Engineer: An arginine in a loop of the target, UniProt protein O27280, sits among tyrosines and acidic side chains from our antibody Fv. Numbering runs sequentially along each chain, with no antibody scheme.

The target: MDSMNVPEVLEIKRIVEESESVKTFIFSWDFRREVRPGQFVMVWDFRDEKPMSVSLIDPVRSEIGISIRRVGEFTDRVHGLSEGDLLGIRGPYGRGFELMGRDILLVGGGIGMAPLAALADEATARGMRVDALVAARTADELLFLDRLEAAGVNISTCTDDGSCGFKGFAHERLLTLEENHDMAAVCGPEPMMFQVMRILDERDVPAQLSLERYMKCAVGICGQCCLDDTGFRVCAEGPVFWSQELSRVREFGRYRRDPAGRRVPW

The starting antibody: VH: QVQLQQSGPGLVKPSQTLSLTCAISGDSVSSDSAAWNWIRQSPSRGLEWLGRTYYTSKWYNEYAVSVKSRITINPDTSKNQFSLQLNSVTPEDTAVYYCAREYPRDYYGMDVWGQGTLVTVSS VL: QSVLTQPPSASGTPGQRVTISCSGSSSNIGSYYVYWYQQLPGTAPKLLIYENDRRPSGVPDRFSGSKSGTSASLAITGLQAEDEADYYCQSYDNSLSGYVFGGGTKLTVL

Predicted structure:
């Protein structure tokens, strides 16, 4: 077993407050190890360990960024930390996004914009044209808008309550957008991703979607992250899947499983 | 434009120290985004990374395990150069030695190479 | 023996596509980026591909890299006489704590 499966204790170098509920924690990182947008790390606060998406990949400054939404006890404790405090990080794990063509559409809901912000940086560095549809329940939950704008990304917004941009759901806004992209990358609440995937499939736009499932080992051994019907392990064969892979998964968009493995409706 | 110019003797006797210098123009050896590498090449072994030095808040060195007990790489900020010393050489150390810049460090690979110096280890 | 395994030679005719493989392990190519270098006779190596599949400015787009699992590949399309050279893959190896190169592939253009 190599050293990549053991948490490395790292100092928090910088904290960026992305919203009232989301912070990005920045660490020094050795970028000789491959890190791809869409991969995740396991973050250890010396009590619990949770998967978090990589949102910043900056090899010039030797910095990696992990965006964390405050949603429970673990994330509350991490949000209480300051620069100079320590966290354990292991990874990265999983399959990241693959870029193709010259024109990419990003569709992100809430914290799902975190891995897409990393992908946007890579796509623009490769000279691609990037359109992003950024969705949230309300305006103050829209993430990474200034960063995406500075990178030259063409931004459309939507909010459930209409407080910013289009009033409505991401898939409703998507119906009003052009169909000329070479690919799409999608990350957010699973019901949103399901609706967006159906539209993209009808338009013959190749799409990659990033799923969230309960994880324990993160290396494909324990089976806790498996999808029904196919047996795909989100931590090993995903978390990023092509839409064609997901089209035969009845679970996708319909229900989820709690840490005990029980079906829970969306 | 960055250039690397190598200097040093081409013949070294067994058990002695191989010593080479790489002069940098167009960049600084203390650049906080670069690393300065030594690589050698022989017909039997091909390309072999020996080590690197780089500066952030202080100087760091990394050496290949195969030569770690015998190698030293030193920066010289006043002359804007870095050196290779390889102790206790044997004929197996005969190779063309290259210096190379890695910029940005860890990311881009070795983007600028020196011209190479053939060093023969022979009695 | 090289940590990364390449075929010692490859050949093709002008206009053809040629691939050069590079096999490693989970301690190197499986977790770390792959780089490719071209070495023309009598010269220092030149960076050809970085970060698995990116080309530095000035490298023609007929050169491409890819990676799958613990193996990487360099592809050259529209083969030209000036492509006759030695080609080396490179990665980092965690177990050796250092950069590692393939043994090199001599490409002959017939």
């Amino acid at each position: 077993m190599d050293s990549m499966n053991v948490p490395e204790v790292l100092e928090i170098k910088r904290i960026v407050e992305e919203s009232e509920s989301v912070k990005t924690f920045i660490f020094s990182w050795d970028f000789r190890r491959e890190v791809r947008p869409g991969q995740f790390v396991m973050v250890w606060d010396f009590r619990d360990e949770k998967p978090m998406s990589v949102s910043l990949i900056d090899p010039v400054r030797s910095e990696i960024g992990i965006s964390i939404r405050r949603v429970g006890e673990f994330t509350d404790r991490v949000h209480g930390l300051s620069e100079g405090d320590l966290l354990g990080i292991r990874g990265p794990y999983g399959r990241g996004f693959e870029l193709m063509g010259r024109d990419i559409l990003l569709v992100g809901g809430g914290i799902g914009m975190a891995p897409l912000a990393a992908l946007a940086d890579e796509a623009t560095a490769r000279g691609m044209r990037v359109d992003a549809l950024v969705a949230a329940r309300t305006a103050d939950e829209l993430l990474f808008l200034d960063r995406l704008e500075a990178a030259g990304v063409n931004i459309s917004t939507c909010t459930d309550d209409g407080s910013c941009g289009f009033k409505g759901f991401a898939h409703e806004r998507l119906l009003t957008l052009e169909e000329n992209h070479d690919m799409a990358a999608v990350c957010g609440p699973e019901p949103m991703m399901f609706q967006v995937m159906r539209i993209l499939d009808e338009r013959d736009v190749p799409a990659q979607l990033s799923l969230e499932r309960y994880m324990k080992c993160a290396v494909g051994i324990c089976g806790q992250c498996c999808l029904d019907d196919t047996g795909f392990r989100v931590c090993a064969e995903g978390p990023v899947f092509w839409s064609q892979e997901l089209s035969r998964v009845r679970e996708f968009g319909r229900y989820r499983r709690d840490p005990a493995g029980r079906r829970v409706p969306w | 434009q960055v250039q690397l110019q190598q200097s040093g003797p081409g013949l070294v006797k067994p058990s002695q120290t191989l010593s080479l210098t790489c002069a940098i123009s167009g960049d600084s050896v203390s650049s906080d985004s670069a690393a300065w590498n030594w690589i050698r090449q022989s017909p039997s072994r091909g390309l072999e990374w020996l080590g690197r030095t780089y500066y952030t808040s202080k100087w760091y060195n990394e050496y290949a395990v195969s030569v770690k007990s015998r190698i030293t790489i030193n920066p010289d900020t006043s002359k804007n150069q870095f050196s290779l010393q390889l102790n206790s050489v044997t004929p197996e150390d005969t190779a063309v030695y290259y210096c190379a810049r890695e910029y940005p460090r860890d990311y881009y690979g070795m983007d600028v190479w020196g011209q190479g110096t053939l060093v023969t280890v022979s009695s | 023996q090289s940590v990364l395994t390449q075929p010692p030679s490859a050949s093709g005719t002008p206009g053809q596509r040629v691939t050069i493989s590079c096999s490693g392990s989970s301690s190197n190519i499986g977790s770390y980026y792959v780089y490719w270098y071209q070495q023309l006779p009598g010269t220092a190596p030149k960076l050809l591909i970085y970060e698995n599949d990116r080309r530095p400015s000035g490298v023609p787009d007929r050169f491409s890299g890819s990676k799958s699992g613990t193996s990487a590949s360099l592809a050259i399309t529209g083969l030209q006489a000036e492509d006759e050279a030695d080609y080396y893959c490179q990665s980092y190896d965690n177990s050796l704590s250092g950069y590692v190169f393939g043994g090199g592939t001599k490409l002959t253009v017939l």

Analyst: That is Arg32. I call antibody residues heavy or light, and all others are the target's. Every structure and binding effect here is computed rather than measured, and may be mistaken.

Engineer: Heavy A35Y + light E51G changes CDR-H1 and CDR-L2 residues with no stable target contact. Is it an upgrade for binding?

Analyst: No, it's a large predicted downgrade. Neither replacement reaches the target, and heavy Asp106 loses its salt bridge to Arg32. The bulky tyrosine may displace neighbouring loops, but the mutations aren't separated.

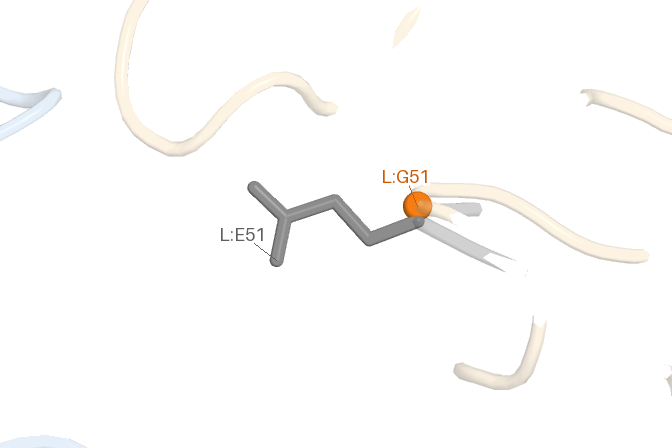
Light E51G, old side chain gray and new orange, with no target residue (blue in close-ups) near enough to draw. Here and below, any dashes link polar atoms that lie close in one sampled model; the text follows the consensus of the predictions, so the two can differ.

Engineer: In CDR-L1, light Tyr33 lies against Arg33 and Glu34 and hydrogen-bonds to the backbones of Arg32 and Val35. Good or bad for binding: light Y33H?

Analyst: Very bad, by prediction. Histidine keeps the Arg32 backbone bond and Glu34 contact but loses Arg33 and Val35, probably because it lacks tyrosine's reach. The salt bridge from light Asp53 to Arg126 also goes.

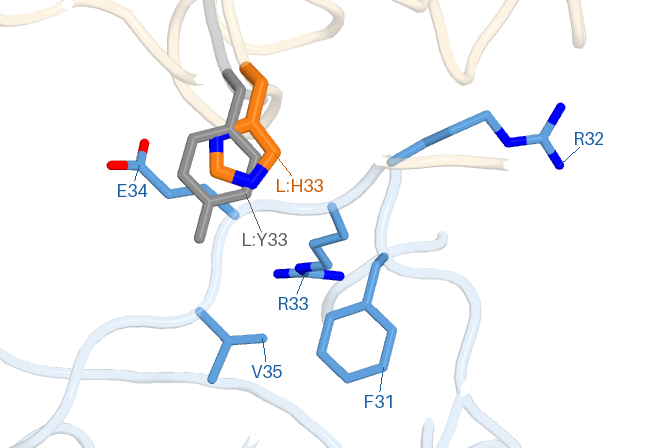
Light Y33H with target Phe31, Arg32, Arg33, Glu34 and Val35.

Engineer: Light E51Y alone replaces that unengaged glutamate. What's its effect on binding?

Analyst: Positive in the model, so this becomes the working design. The tyrosine hydrogen-bonds to Phe31's backbone and rests against Pro59. Those contacts may help, as may simply removing a charge beside a nonpolar patch.

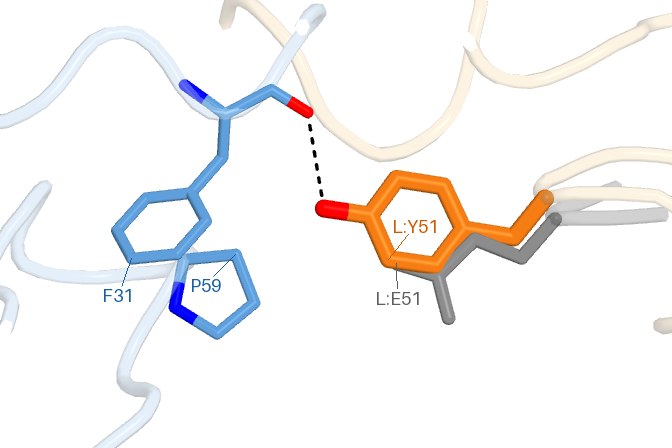
Light E51Y with target Phe31 and Pro59.

Engineer: Heavy Tyr107, in CDR-H3, now covers Pro59 and Val60, while light Tyr33 lines Phe31 through Val35. Summarise the consequence of heavy Y107K + light Y33E.

Analyst: Greatly reduced predicted binding. The antibody can't be placed reliably, so there are no new contacts to interpret. Trading both rings for charges plausibly removes important packing.

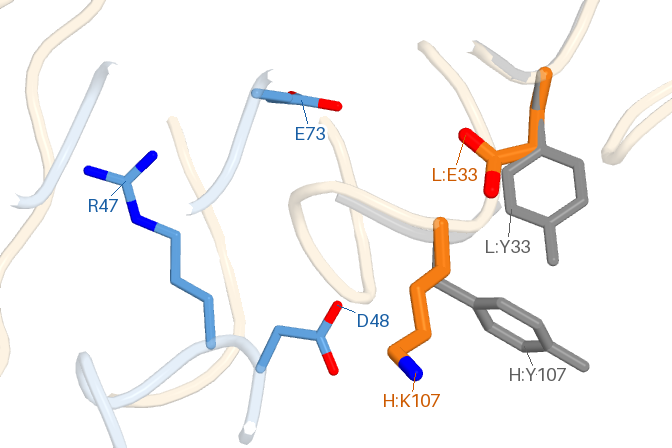
Light Y33E + heavy Y107K, the old binder overlaid on the new pose, with target Arg47, Asp48 and Glu73.

Engineer: Heavy Asp106 pairs with Arg32 but sits near the like-charged Asp30, and light Tyr51 meets Phe31 and Pro59. Is heavy D106H + light Y51G an upgrade?

Analyst: Yes, a slight predicted upgrade, and both carry forward. Histidine gives up the salt bridge and leans on Phe31, glycine contacts nothing, and heavy Tyr108 settles onto Pro59 and Val60. Less repulsion and the rearranged packing may offset the losses. Light Tyr51's contacts appear dispensable here.

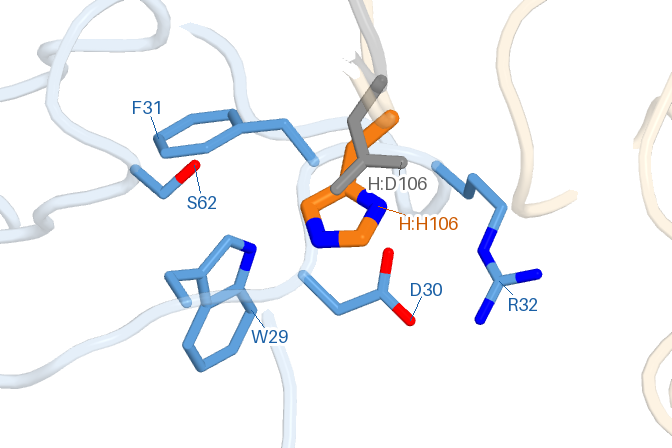
Heavy D106H with target Asp30, Phe31 and Arg32.

Engineer: Heavy H106D + light G30K replaces the histidine on Phe31 and a CDR-L1 glycine with no lasting contact. Good or bad?

Analyst: Neither, as modelled, so the working design stands. Aspartate touches Phe31 and recovers the Arg32 salt bridge, while lysine only grazes Glu34. Renewed repulsion from Asp30 may cancel the attraction.

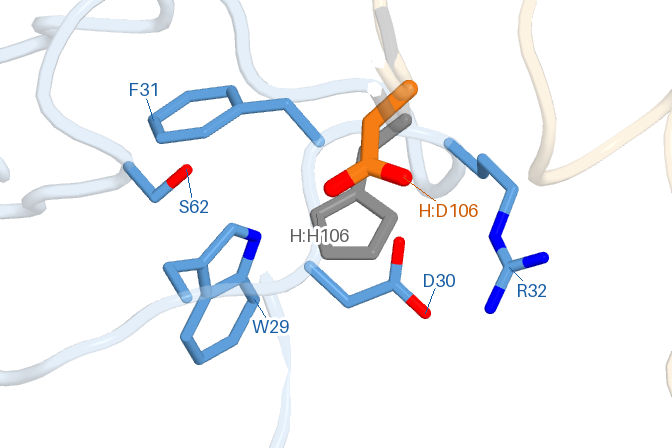
Heavy H106D with target Asp30, Phe31 and Arg32.

Engineer: Heavy Tyr108 covers Pro59 and Val60, and light Asp53 pairs with Arg126 on a target helix. What does heavy Y108L + light D53Q do for binding?

Analyst: Negative, and strongly so in the prediction. Leucine loses the patch, glutamine merely brushes Glu122 and Arg126, and light Tyr33 loses its backbone bond to Arg32. Losing either the broad ring or the charge pair could be responsible.

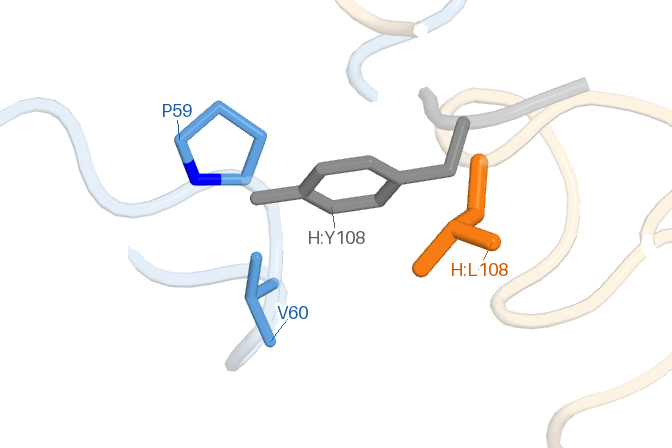
Heavy Y108L with target Pro59 and Val60.

Engineer: Heavy Pro104 currently has no steady contact, and heavy His106 rests on Phe31. Sum up the heavy P104K + H106D mutant.

Analyst: Reduced binding is expected. Lysine skims Pro59, and aspartate skims Pro59 and Val60 without regaining Arg32. Heavy Tyr108 leaves that patch. Proline restricts the backbone, so removing it may unsettle CDR-H3.

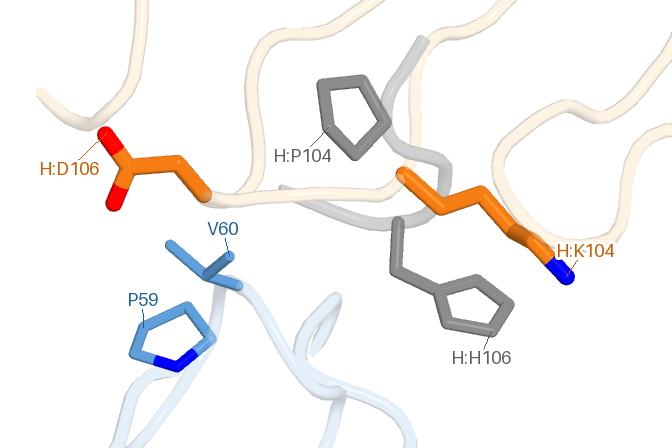
Heavy P104K + H106D, the old binder overlaid on the new pose, with target Pro59 and Val60.

Engineer: Consider heavy Y103F + heavy H106D + light Y35W. Neither tyrosine holds the target, and the histidine meets Phe31. Is that an upgrade?

Analyst: Yes, a predicted upgrade, and all three enter the working design. Light Trp35, in CDR-L1, lies against Arg32, as light Tyr33 now does. Heavy Asp106 touches Phe31 and salt-bridges to Arg32, while heavy Phe103 stays off the target. Aromatic faces suit arginine's flat, charged tip, so a fuller enclosure may explain the gain, though no mutation earns it alone.

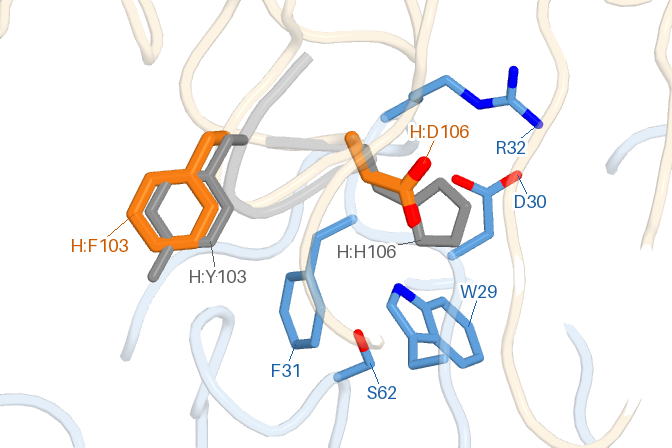
Heavy H106D + Y103F with target Asp30, Phe31 and Arg32.

Engineer: Light Trp35 and CDR-L3's light Tyr99 both flank Arg32, whereas heavy Phe103 has no target partner. Good or bad: heavy F103Y + light W35Y + light Y99E?

Analyst: Very bad in the prediction, with no dependable bound arrangement. Glutamate could in principle pair with arginine, but it seems a poor substitute for the aromatic wall. The accompanying reversions may share the blame.

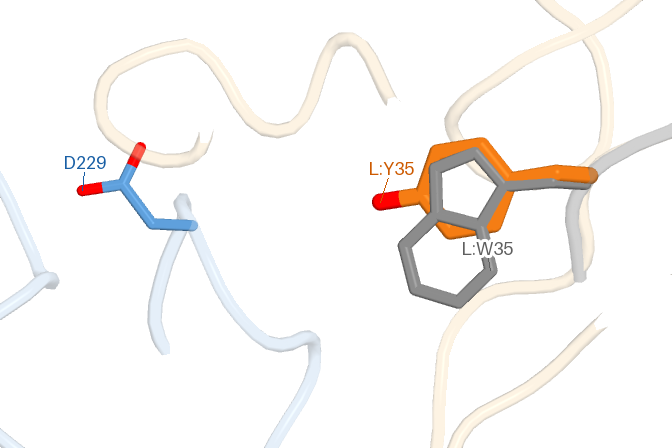
Light W35Y, the old binder overlaid on the new pose, with target Asp229.

Engineer: Light Ser26, in CDR-L1, only just reaches Asp2. What's the effect of light S26Y?

Analyst: Neutral, as computed, so serine stays. Tyrosine brushes Met4, and light Asn94 loses its hydrogen bond to Ser3. This edge of the interface probably offers a ring little to bury against.

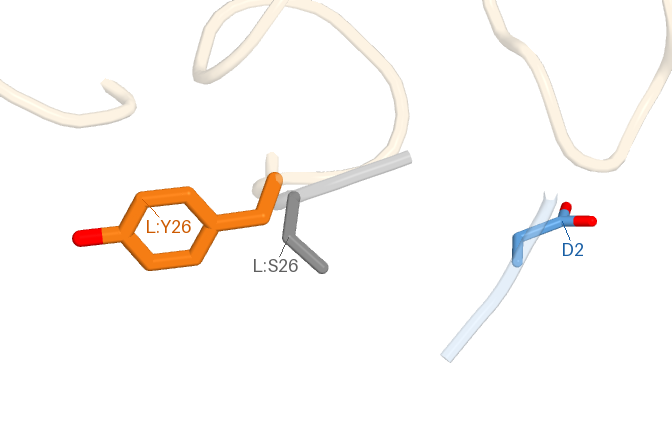
Light S26Y with target Asp2.

Engineer: Heavy N61Y + F103Y + P104T changes one CDR-H2 and two CDR-H3 residues, none in steady target contact. Summarise the consequence.

Analyst: Sharply reduced predicted binding. Neither tyrosine engages, and threonine grazes Pro59. Heavy Asp106 stops nestling against Phe31 and Arg32 and gains a backbone bond to Pro59. That suggests a reshaped loop, again with the proline missing, although the other mutations could contribute.

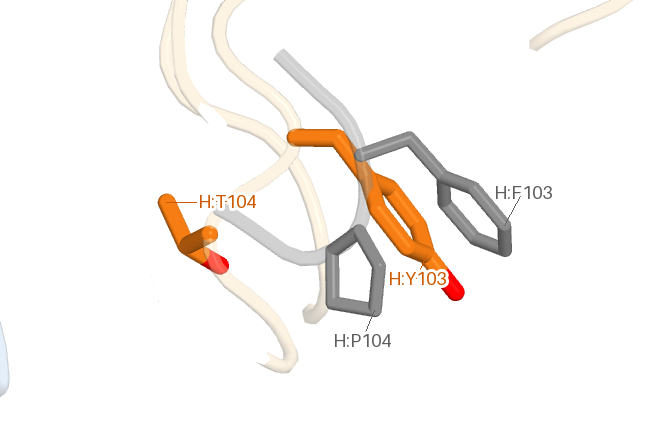
Heavy P104T + F103Y, with no target residue near enough to draw.

Engineer: In heavy F103Y + light W35Y + light G51S, only the outgoing tryptophan contacts the target, at Arg32. Is this mutant an upgrade?

Analyst: No, it's a predicted downgrade. None of the replacements makes a stable contact. Light Tyr33 no longer presses against Arg32, and heavy Tyr108 leaves Pro59 and Val60. A looser arginine enclosure is plausible, but serine's share is unclear.

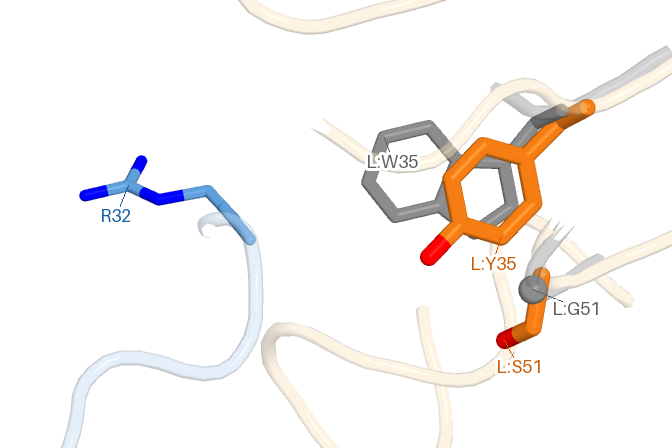
Light W35Y + G51S with target Arg32.

Engineer: Heavy F103Y + heavy D106T + light W35Y makes the same reversions and replaces the aspartate that touches Phe31 and pairs with Arg32. Good or bad?

Analyst: Bad, the model says. Threonine contacts Phe31 and hydrogen-bonds to its backbone, but Arg32 loses both that salt bridge and the tryptophan. Heavy Tyr108 again leaves its patch. The new bond apparently cannot repay those losses.

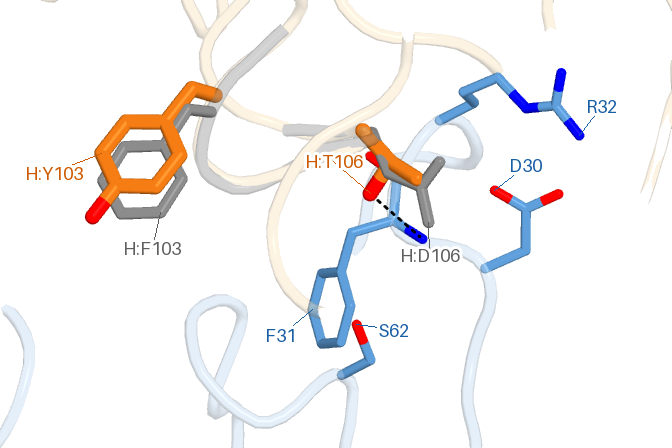
Heavy D106T + F103Y with target Asp30, Phe31 and Arg32.

Engineer: Which design comes out best overall?

Analyst: The one carrying heavy Y103F + light Y35W + light E51G, with heavy Asp106 restored. It is predicted to bind far better than the start, with a confidently modelled interface.

Its sequence: VH: QVQLQQSGPGLVKPSQTLSLTCAISGDSVSSDSAAWNWIRQSPSRGLEWLGRTYYTSKWYNEYAVSVKSRITINPDTSKNQFSLQLNSVTPEDTAVYYCAREFPRDYYGMDVWGQGTLVTVSS VL: QSVLTQPPSASGTPGQRVTISCSGSSSNIGSYYVWWYQQLPGTAPKLLIYGNDRRPSGVPDRFSGSKSGTSASLAITGLQAEDEADYYCQSYDNSLSGYVFGGGTKLTVL

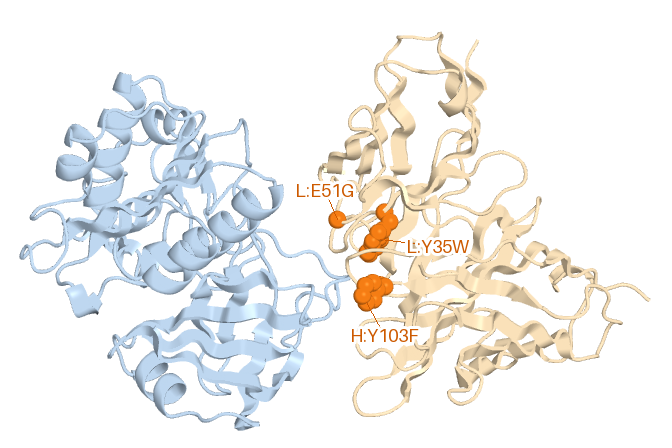
The final complex, target pale blue and binder pale orange, with side chains that differ from the start as orange spheres.

Engineer: So what does this target want from a binder?

Analyst: The predictions favor surrounding Arg32 with aromatic rings, from light Tyr32, Tyr33, Trp35, Tyr92 and Tyr99, and with acids, from heavy Glu62 and Asp106. Histidine is also workable at heavy 106 in an earlier background. Light Tyr33 has the clearest individual support, since even histidine fares far worse there. Beyond that loop, they favor heavy Tyr107 and Tyr108 over the Pro59 and Val60 patch, and an acid at light 53 facing Arg126.

They also favor keeping heavy Pro104 and a small heavy residue 35, probably for loop shape, and glycine or tyrosine over glutamate at light 51. They disfavor swapping interface rings for charged or smaller side chains. Most of these preferences come from combined mutations, so the overall pattern is firmer than any single assignment.